Client: What surface does this nanobody cover on its target, a thioredoxin from the Bacteroidota/Chlorobiota group?

The target sequence is MKNFRDLKNSNTPLLVDFWADWCQPCKMMQPILKEVKHHFGDKVNIIKVNVDKNQVAAGRYMIQNIPTIMIFKNGNTVFKQAGVMQSASLINELNKHIL

The starting nanobody is QVQLQESGGGLVQAGGSLRLSCTASGRTSSLYIMGWFRQAPGKEREFVATVEWSDGSTDYADSVKGRFTISRDNAKNTVYLQMNSLKPEDTAVYYCAALIIVSRRVRSYRSYWGQGTQVTVSS

Folding the sequences together gives this model.
């Protein structure tokens, strides 16, 4: 099982979806992220972080608005955006960081 | 900025009832959802109930369905939780929470939390 720290520091880009159970629009990201994962396969890692269950992580990355998408590569934040993002936009953004 | 003020907690015998209130103040014109969460000692905070501010649609945790009713008064920016048939397992600090629309265009939201009110159900 891979933990967040290992995934964040990987050369493989890590996409993190910060969300909450009671945020219905946040749940729109689930099918979008499934499409993105299908597109990239093992070239990207995708996880979801529930901000209500992971308040330390939400605070560390200054998550004020939900949903928020962050992308990490080699331990660095390479993208951060609040709001619902479409799969085409996410695919375009992730392509900047593959190889 | 939004501030949330809970009231109505207390001590009650099993089988009894309590009604919690929570009033939102500050920048409340963009209220999206208000609701209640609870946290018992040594446990994670858990969802209890929510109401969508515009249309009154509700959602409940399975553990409280049929016993708890959430309602709202839009004019007073207040949400209520009517808790009936209370059980010792309902003992917890109850937190009011609100989601505020930050951007309709990109669909982003921000959460605010109250200080909590203690509910204790004795056997």
């Amino acid at each position: 099982m891979k933990n967040f720290r290992d995934l964040k520091n990987s050369n493989t880009p890590l996409l993190v979806d910060f969300w909450a159970d009671w945020c219905q629009p946040c749940k729109m990201m689930q099918p979008i992220l499934k499409e993105v994962k299908h597109h990239f396969g093992d070239k990207v890692n995708i996880i979801k972080v529930n901000v209500d269950k992971n308040q330390v992580a939400a605070g560390r990355y200054m998550i004020q608005n939900i949903p928020t998408i962050m992308i990490f590569k080699n331990g660095n934040t390479v993208f951060k955006q609040a709001g619902v993002m479409q799969s085409a936009s996410l695919i375009n953004e992730l392509n900047k960081h593959i190889l | 900025q939004v501030q949330l003020q809970e009231s109505g907690g207390g001590l009650v015998q099993a089988g009894g009832s309590l009604r919690l209130s929570c009033t939102a103040s500050g920048r409340t014109s963009s209220l999206y959802i208000m609701g209640w969460f609870r946290q018992a000692p040594g446990k994670e905070r858990e969802f209890v109930a929510t109401v969508e501010w515009s249309d009154g649609s509700t959602d409940y945790a399975d553990s409280v369905k049929g016993r708890f009713t959430i309602s709202r008064d839009n004019a007073k920016n207040t949400v209520y939780l009517q808790m009936n048939s209370l059980k010792p397992e309902d003992t917890a600090v109850y937190y009011c929470a609100a989601l505020i629309i930050v951007s309709r265009r990109v669909r982003s939201y921000r959460s605010y939390w109250g200080q909590g009110t203690q509910v204790t159900v004795s056997s």

Consultant: It covers the active-site face, around the target's W22, C23 and P25 and the neighbouring loops, mostly using CDR3. Numbering is sequential along each chain. None of these binders has been made or tested; structures and binding effects alike are predictions.

Client: Is this binder improved by R107→L in CDR3?

Consultant: It appears so in the predictions, and this becomes the reference, the design to beat. Arginine lies against target P25, M28 and V84; leucine retains M28 and V84. That nonpolar patch probably prefers an uncharged hydrocarbon.

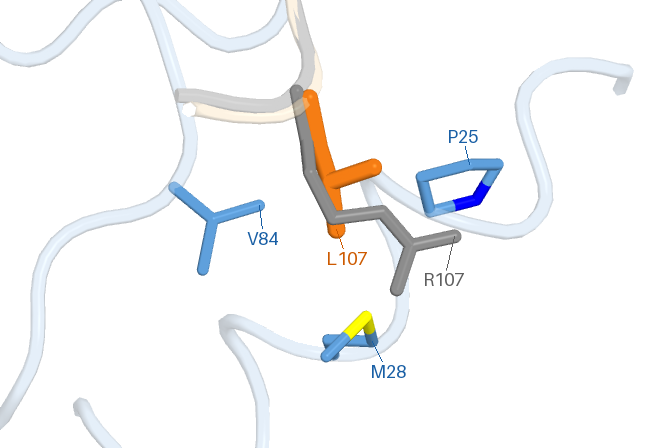
R107→L near target P25, M28 and V84, with the old side chain gray, the new one orange and target residues blue. Only one of the repeated predictions is pictured each time, with dashes for its possible hydrogen bonds; only those that persist from model to model count as bonds in the text.

Client: Could you check whether Y109→P gives the target a stronger partner than the reference?

Consultant: No, a far weaker one is predicted, with no reliable placement. This CDR3 tyrosine rests on target P25 and hydrogen-bonds to target I66, backbone to backbone. Proline lacks both the aromatic ring and the backbone NH, and either loss could matter.

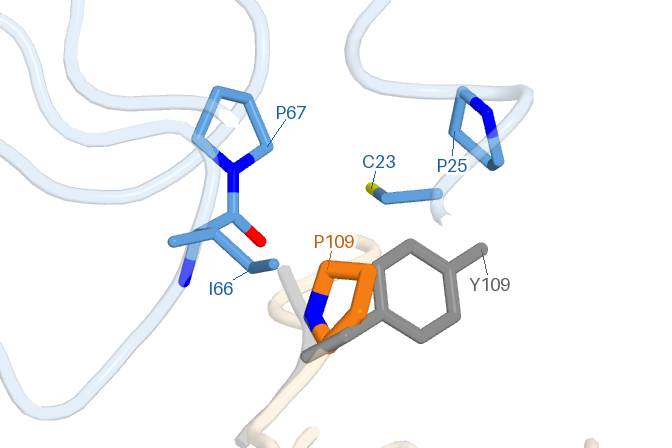
Y109→P overlaid on the reference pose, with target C23, P25, I66 and P67.

Client: Does I33→M + V102→Y make this a weaker binder?

Consultant: Yes, weaker by prediction. Methionine in CDR1 meets target W22 as isoleucine does, while tyrosine in CDR3 leans on target N65, which valine only grazes. The contacts don't explain the decline, and neither replacement can be singled out.

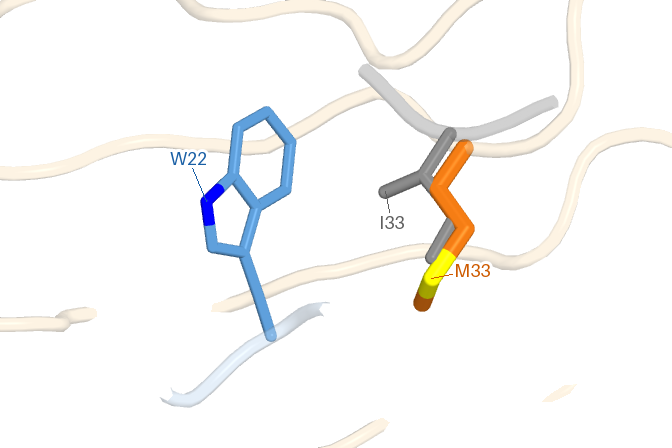
I33→M beside target W22.

Client: What's R110→Q likely to do to binding?

Consultant: Likely diminish it. This CDR3 arginine lies along target Q64 and hydrogen-bonds to N65, whereas glutamine just brushes them. Arginine's reach or charge may be what suits this polar loop.

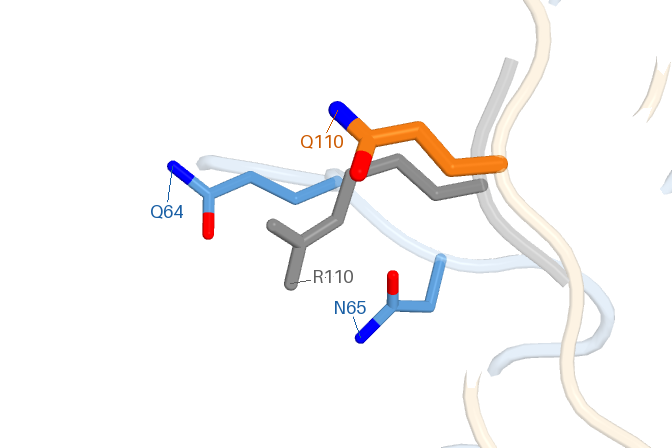
R110→Q with target Q64 and N65.

Client: Is S108→R worth pursuing?

Consultant: No, it is predicted to bind far worse, without a dependable binding mode. The small CDR3 serine sits against target A82, where a long, charged side chain plausibly cannot fit.

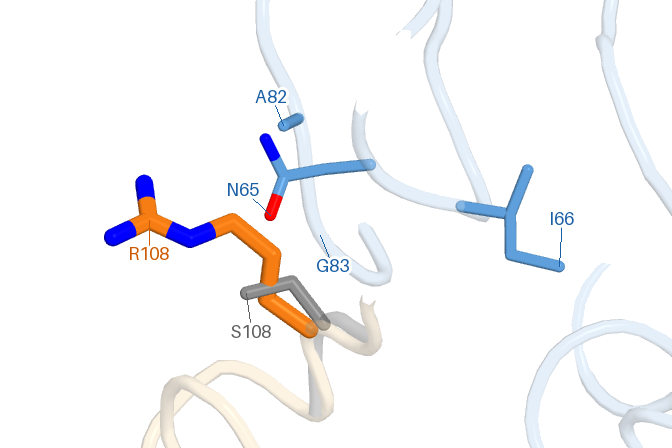
S108→R with target N65, I66, A82 and G83.

Client: Would I33→L be preferred over the reference?

Consultant: No; they are predicted to bind about equally, so I33 stays. Both side chains contact target W22, and its ring seems to accept either branching pattern here.

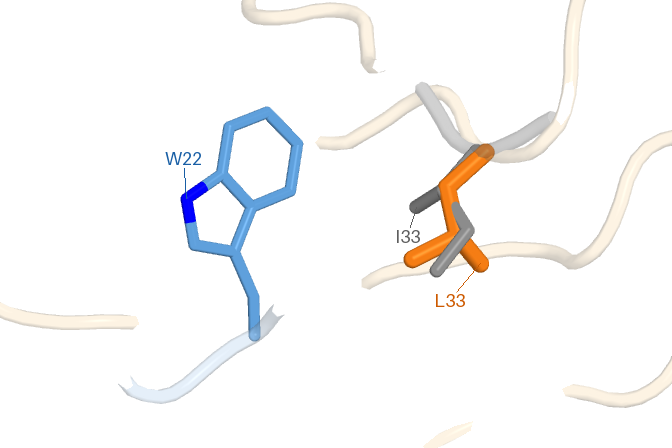
I33→L beside target W22.

Client: Is the binder improved by S111→M in CDR3?

Consultant: The predictions say so, and this is the new reference. Serine only skims target W22 and Q64. Methionine reaches target V51, I63, Q64 and I66, apparently filling a largely hydrophobic hollow, and its backbone hydrogen-bonds to that of Q64.

Elsewhere, the binder's framework R45 gains a salt bridge to target D52 and a hydrogen bond to Q55. Binder L107 picks up target P25, while binder S108 eases off target A82.

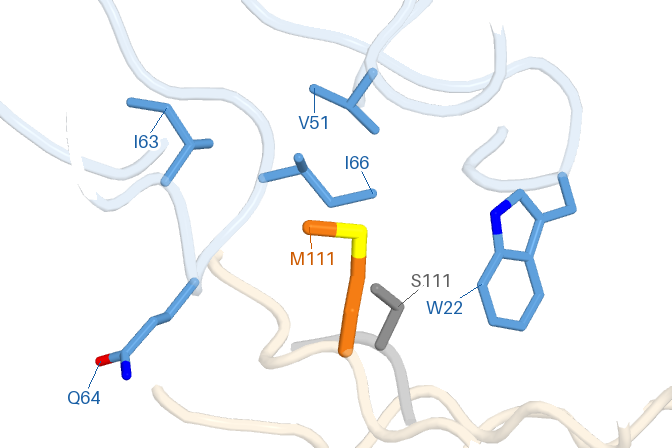
S111→M with target W22, V51, I63, Q64 and I66.

Client: Does R105→G give the target a stronger partner?

Consultant: No, a roughly equivalent one is expected, and it isn't kept. Neither residue makes lasting target contact from this CDR3 position. Binder R45 loses its hydrogen bond to target Q55 at no evident cost.

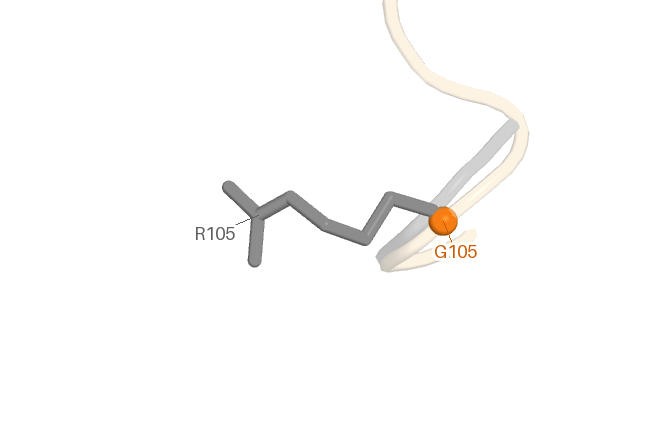
R105→G, with no target residue close enough to show.

Client: I was wondering whether L99→I weakens the binder.

Consultant: Yes, greatly, by prediction; the mutant finds no convincing position on the target. This CDR3 leucine nestles against target W22, C23 and I66. Isoleucine is the same size but branches nearer the backbone, which suggests that shape matters as well as hydrophobicity.

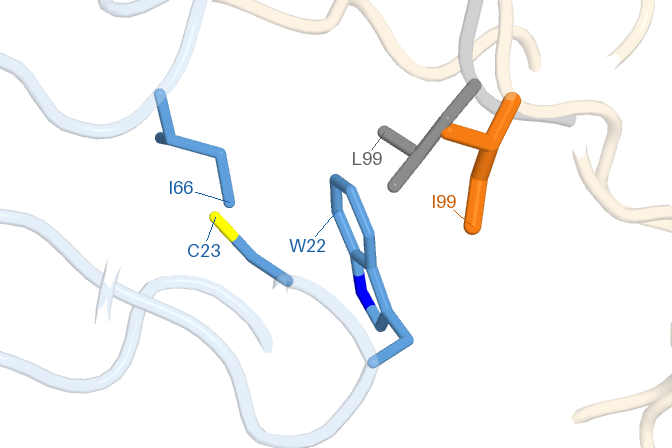
L99→I with target W22, C23 and I66.

Client: What's S30→G likely to do?

Consultant: Likely next to nothing, so serine stays. This CDR1 position has no persistent target contact with either residue.

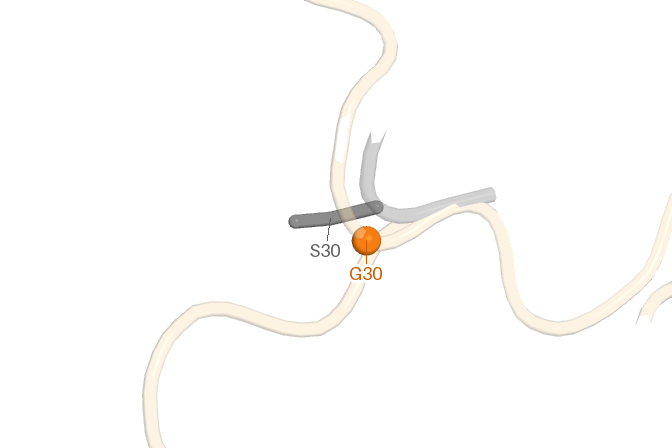
S30→G, with no target residue within drawing range.

Client: Is the A97→V mutant worth pursuing?

Consultant: No, its predicted binding is much worse. At the base of CDR3, valine touches target W22 as alanine does, but binder W113 loses contact with that ring. Binder R45 also loses its salt bridge to target D52, which binder F37 now touches. The extra bulk probably nudges the framework out of position.

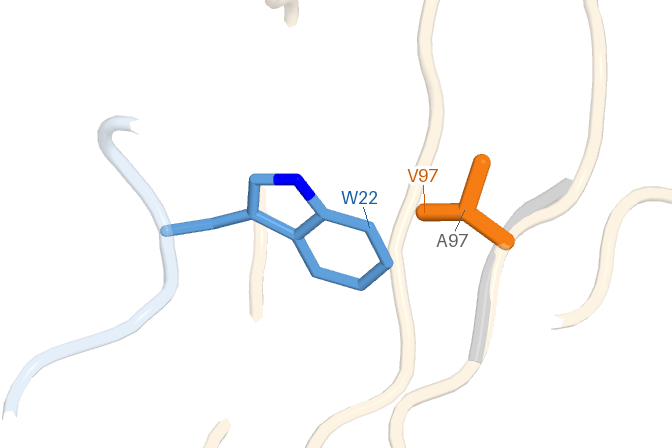
A97→V beside target W22.

Client: Would L99→K + S108→G be preferred over the reference?

Consultant: No, the reference is predicted to bind far better, and the mutant's placement is uncertain. Lysine brings charge to where leucine meets target W22, C23 and I66. Glycine removes a side chain that lightly contacts target N65, I66, A82 and G83. Given L99→I, I suspect the lysine, but the effects aren't separated.

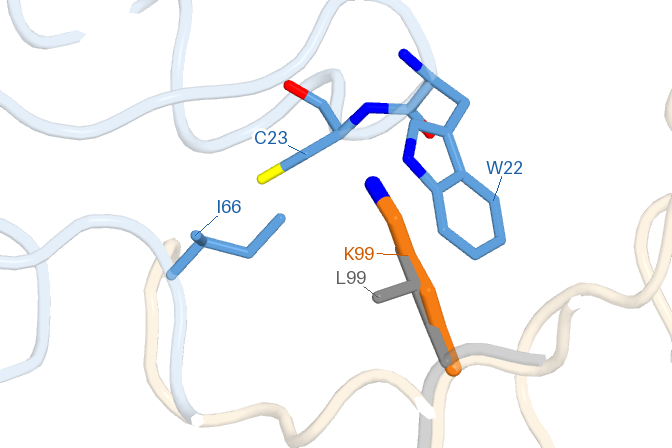
L99→K overlaid on the reference pose, with target W22, C23 and I66.

Client: Is the binder improved by I101→L + S108→V, both in CDR3?

Consultant: It appears so computationally, and both pass into the reference. Position 101 has no regular target contact before or after. Valine turns serine's glancing contacts with target N65 and A82 into firmer ones, and a hydrogen bond to target Q55 comes from binder Q39 in place of R45. A compact filler at 108 is a plausible explanation, though neither replacement appears alone.

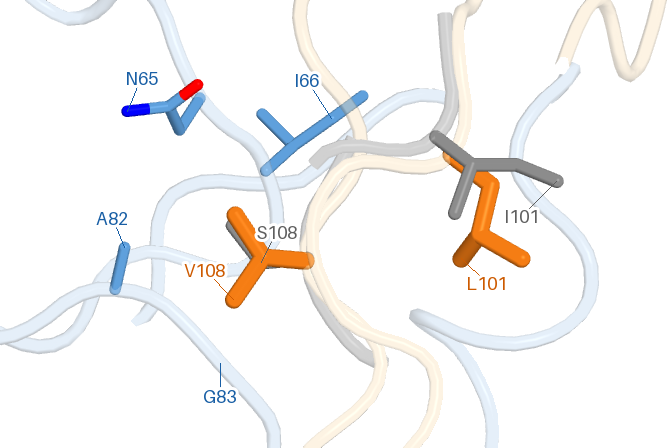
I101→L + S108→V with target N65, I66, A82 and G83.

Client: Could you check whether L107→P + M111→L makes a stronger partner?

Consultant: No, a much weaker one in the model. Proline keeps leucine's contacts with target P25, M28 and V84, adding a backbone hydrogen bond to V84. Leucine at 111 retains the backbone bond to target Q64 but meets W22 instead of methionine's hollow.

Binder Y32, Q39 and R45 lose their respective links to target P25, Q55 and D52, while binder V108 and W113 gain contact with target G83 and D52. The emptied hollow may be responsible, but so may proline's stiffness.

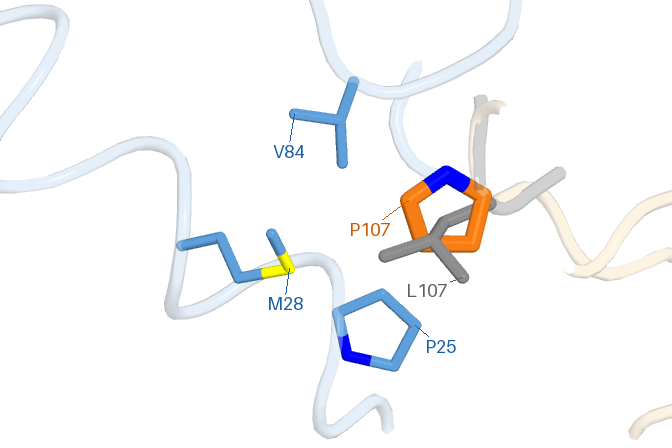
L107→P with target P25, M28 and V84.

Client: Does R110→N make it a weaker binder?

Consultant: Yes, far weaker by prediction. Asparagine still hydrogen-bonds to target N65 but no longer lies along Q64 and N65. Binder Q39 loses target Q55 and binder L107 loses target V84, though binder V108 gains target G83. Together with the glutamine result, this suggests that a hydrogen bond cannot stand in for arginine's length or charge.

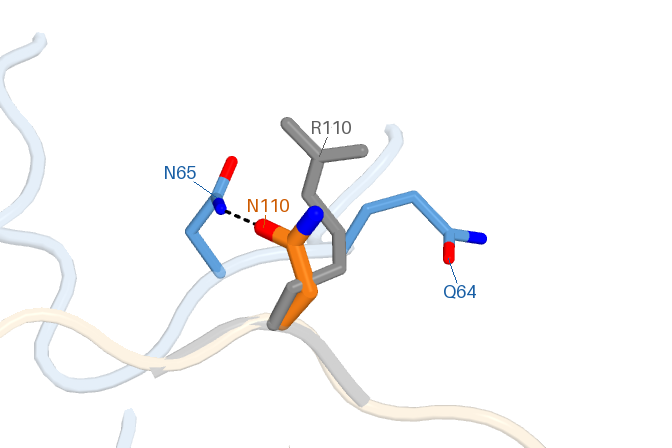
R110→N with target Q64 and N65.

Client: What's R105→G + V106→T likely to do?

Consultant: Likely very little, and the reference stands. Position 105 still has no sustained target contact. At 106, also in CDR3, the hydrogen bond to target V84 runs between backbones, so similarly shaped threonine makes it as valine does.

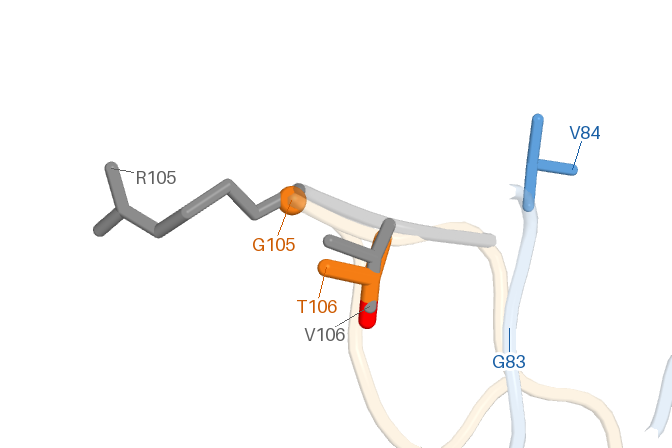
R105→G + V106→T with target G83 and V84.

Client: Is V102→A worth pursuing?

Consultant: No, it is expected to bind worse. Both residues only graze target N65, and binder V108 gains contact with target G83, so the contacts offer no clear explanation.

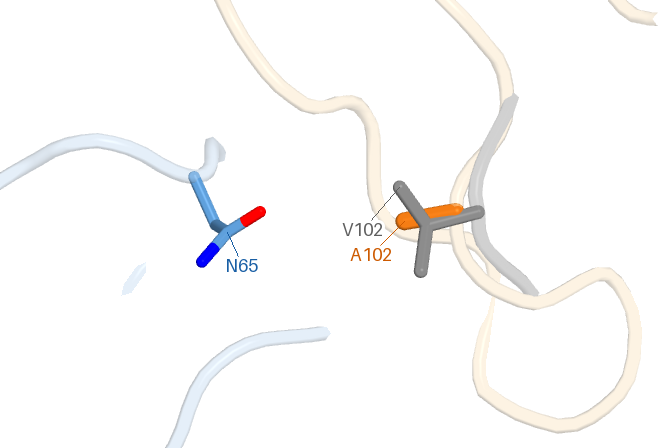
V102→A beside target N65.

Client: Which design comes out best overall?

Consultant: The one carrying I101→L + R107→L + S108→V + S111→M, predicted to bind far better than the start, with a confidently modelled interface.

Its sequence is QVQLQESGGGLVQAGGSLRLSCTASGRTSSLYIMGWFRQAPGKEREFVATVEWSDGSTDYADSVKGRFTISRDNAKNTVYLQMNSLKPEDTAVYYCAALILVSRRVLVYRMYWGQGTQVTVSS

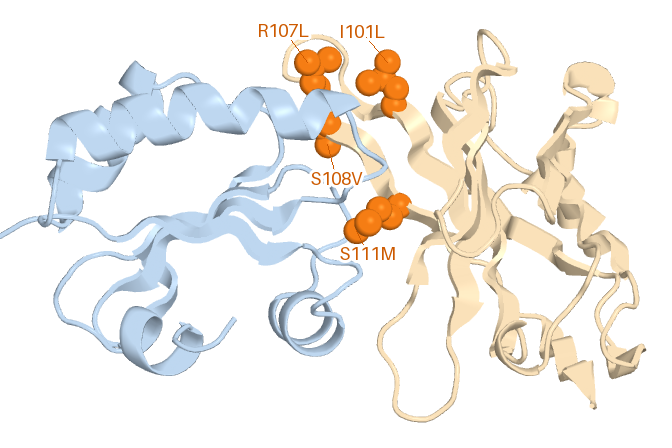
The whole final complex, with the target pale blue, the binder pale orange and side chains that differ from the start as orange spheres.

Client: So what does this target want from a binder?

Consultant: The predictions favor surrounding target W22 with binder I33, F37, T50, A97, L99 and W113. Position 97 does best small and 99 as leucine, while 33 accepts leucine too.

They also favor a CDR3 whose backbone bonds to target V84, I66 and Q64 from positions 106, 109 and 111. Along it, the preferred side chains are leucine at 107 for the nonpolar patch, compact valine at 108 (seen only with L101), tyrosine at 109 against target P25, long arginine at 110 and flexible methionine at 111 for the hollow. At the edge, binder R45 and Q39 supply polar links to target D52 and Q55.

Binder positions 30 and 105 look tolerant, and 106 takes threonine. The predictions argue against extra bulk at 97, isoleucine at 99, alanine at 102, arginine at 108, proline at 109 and shorter amides at 110.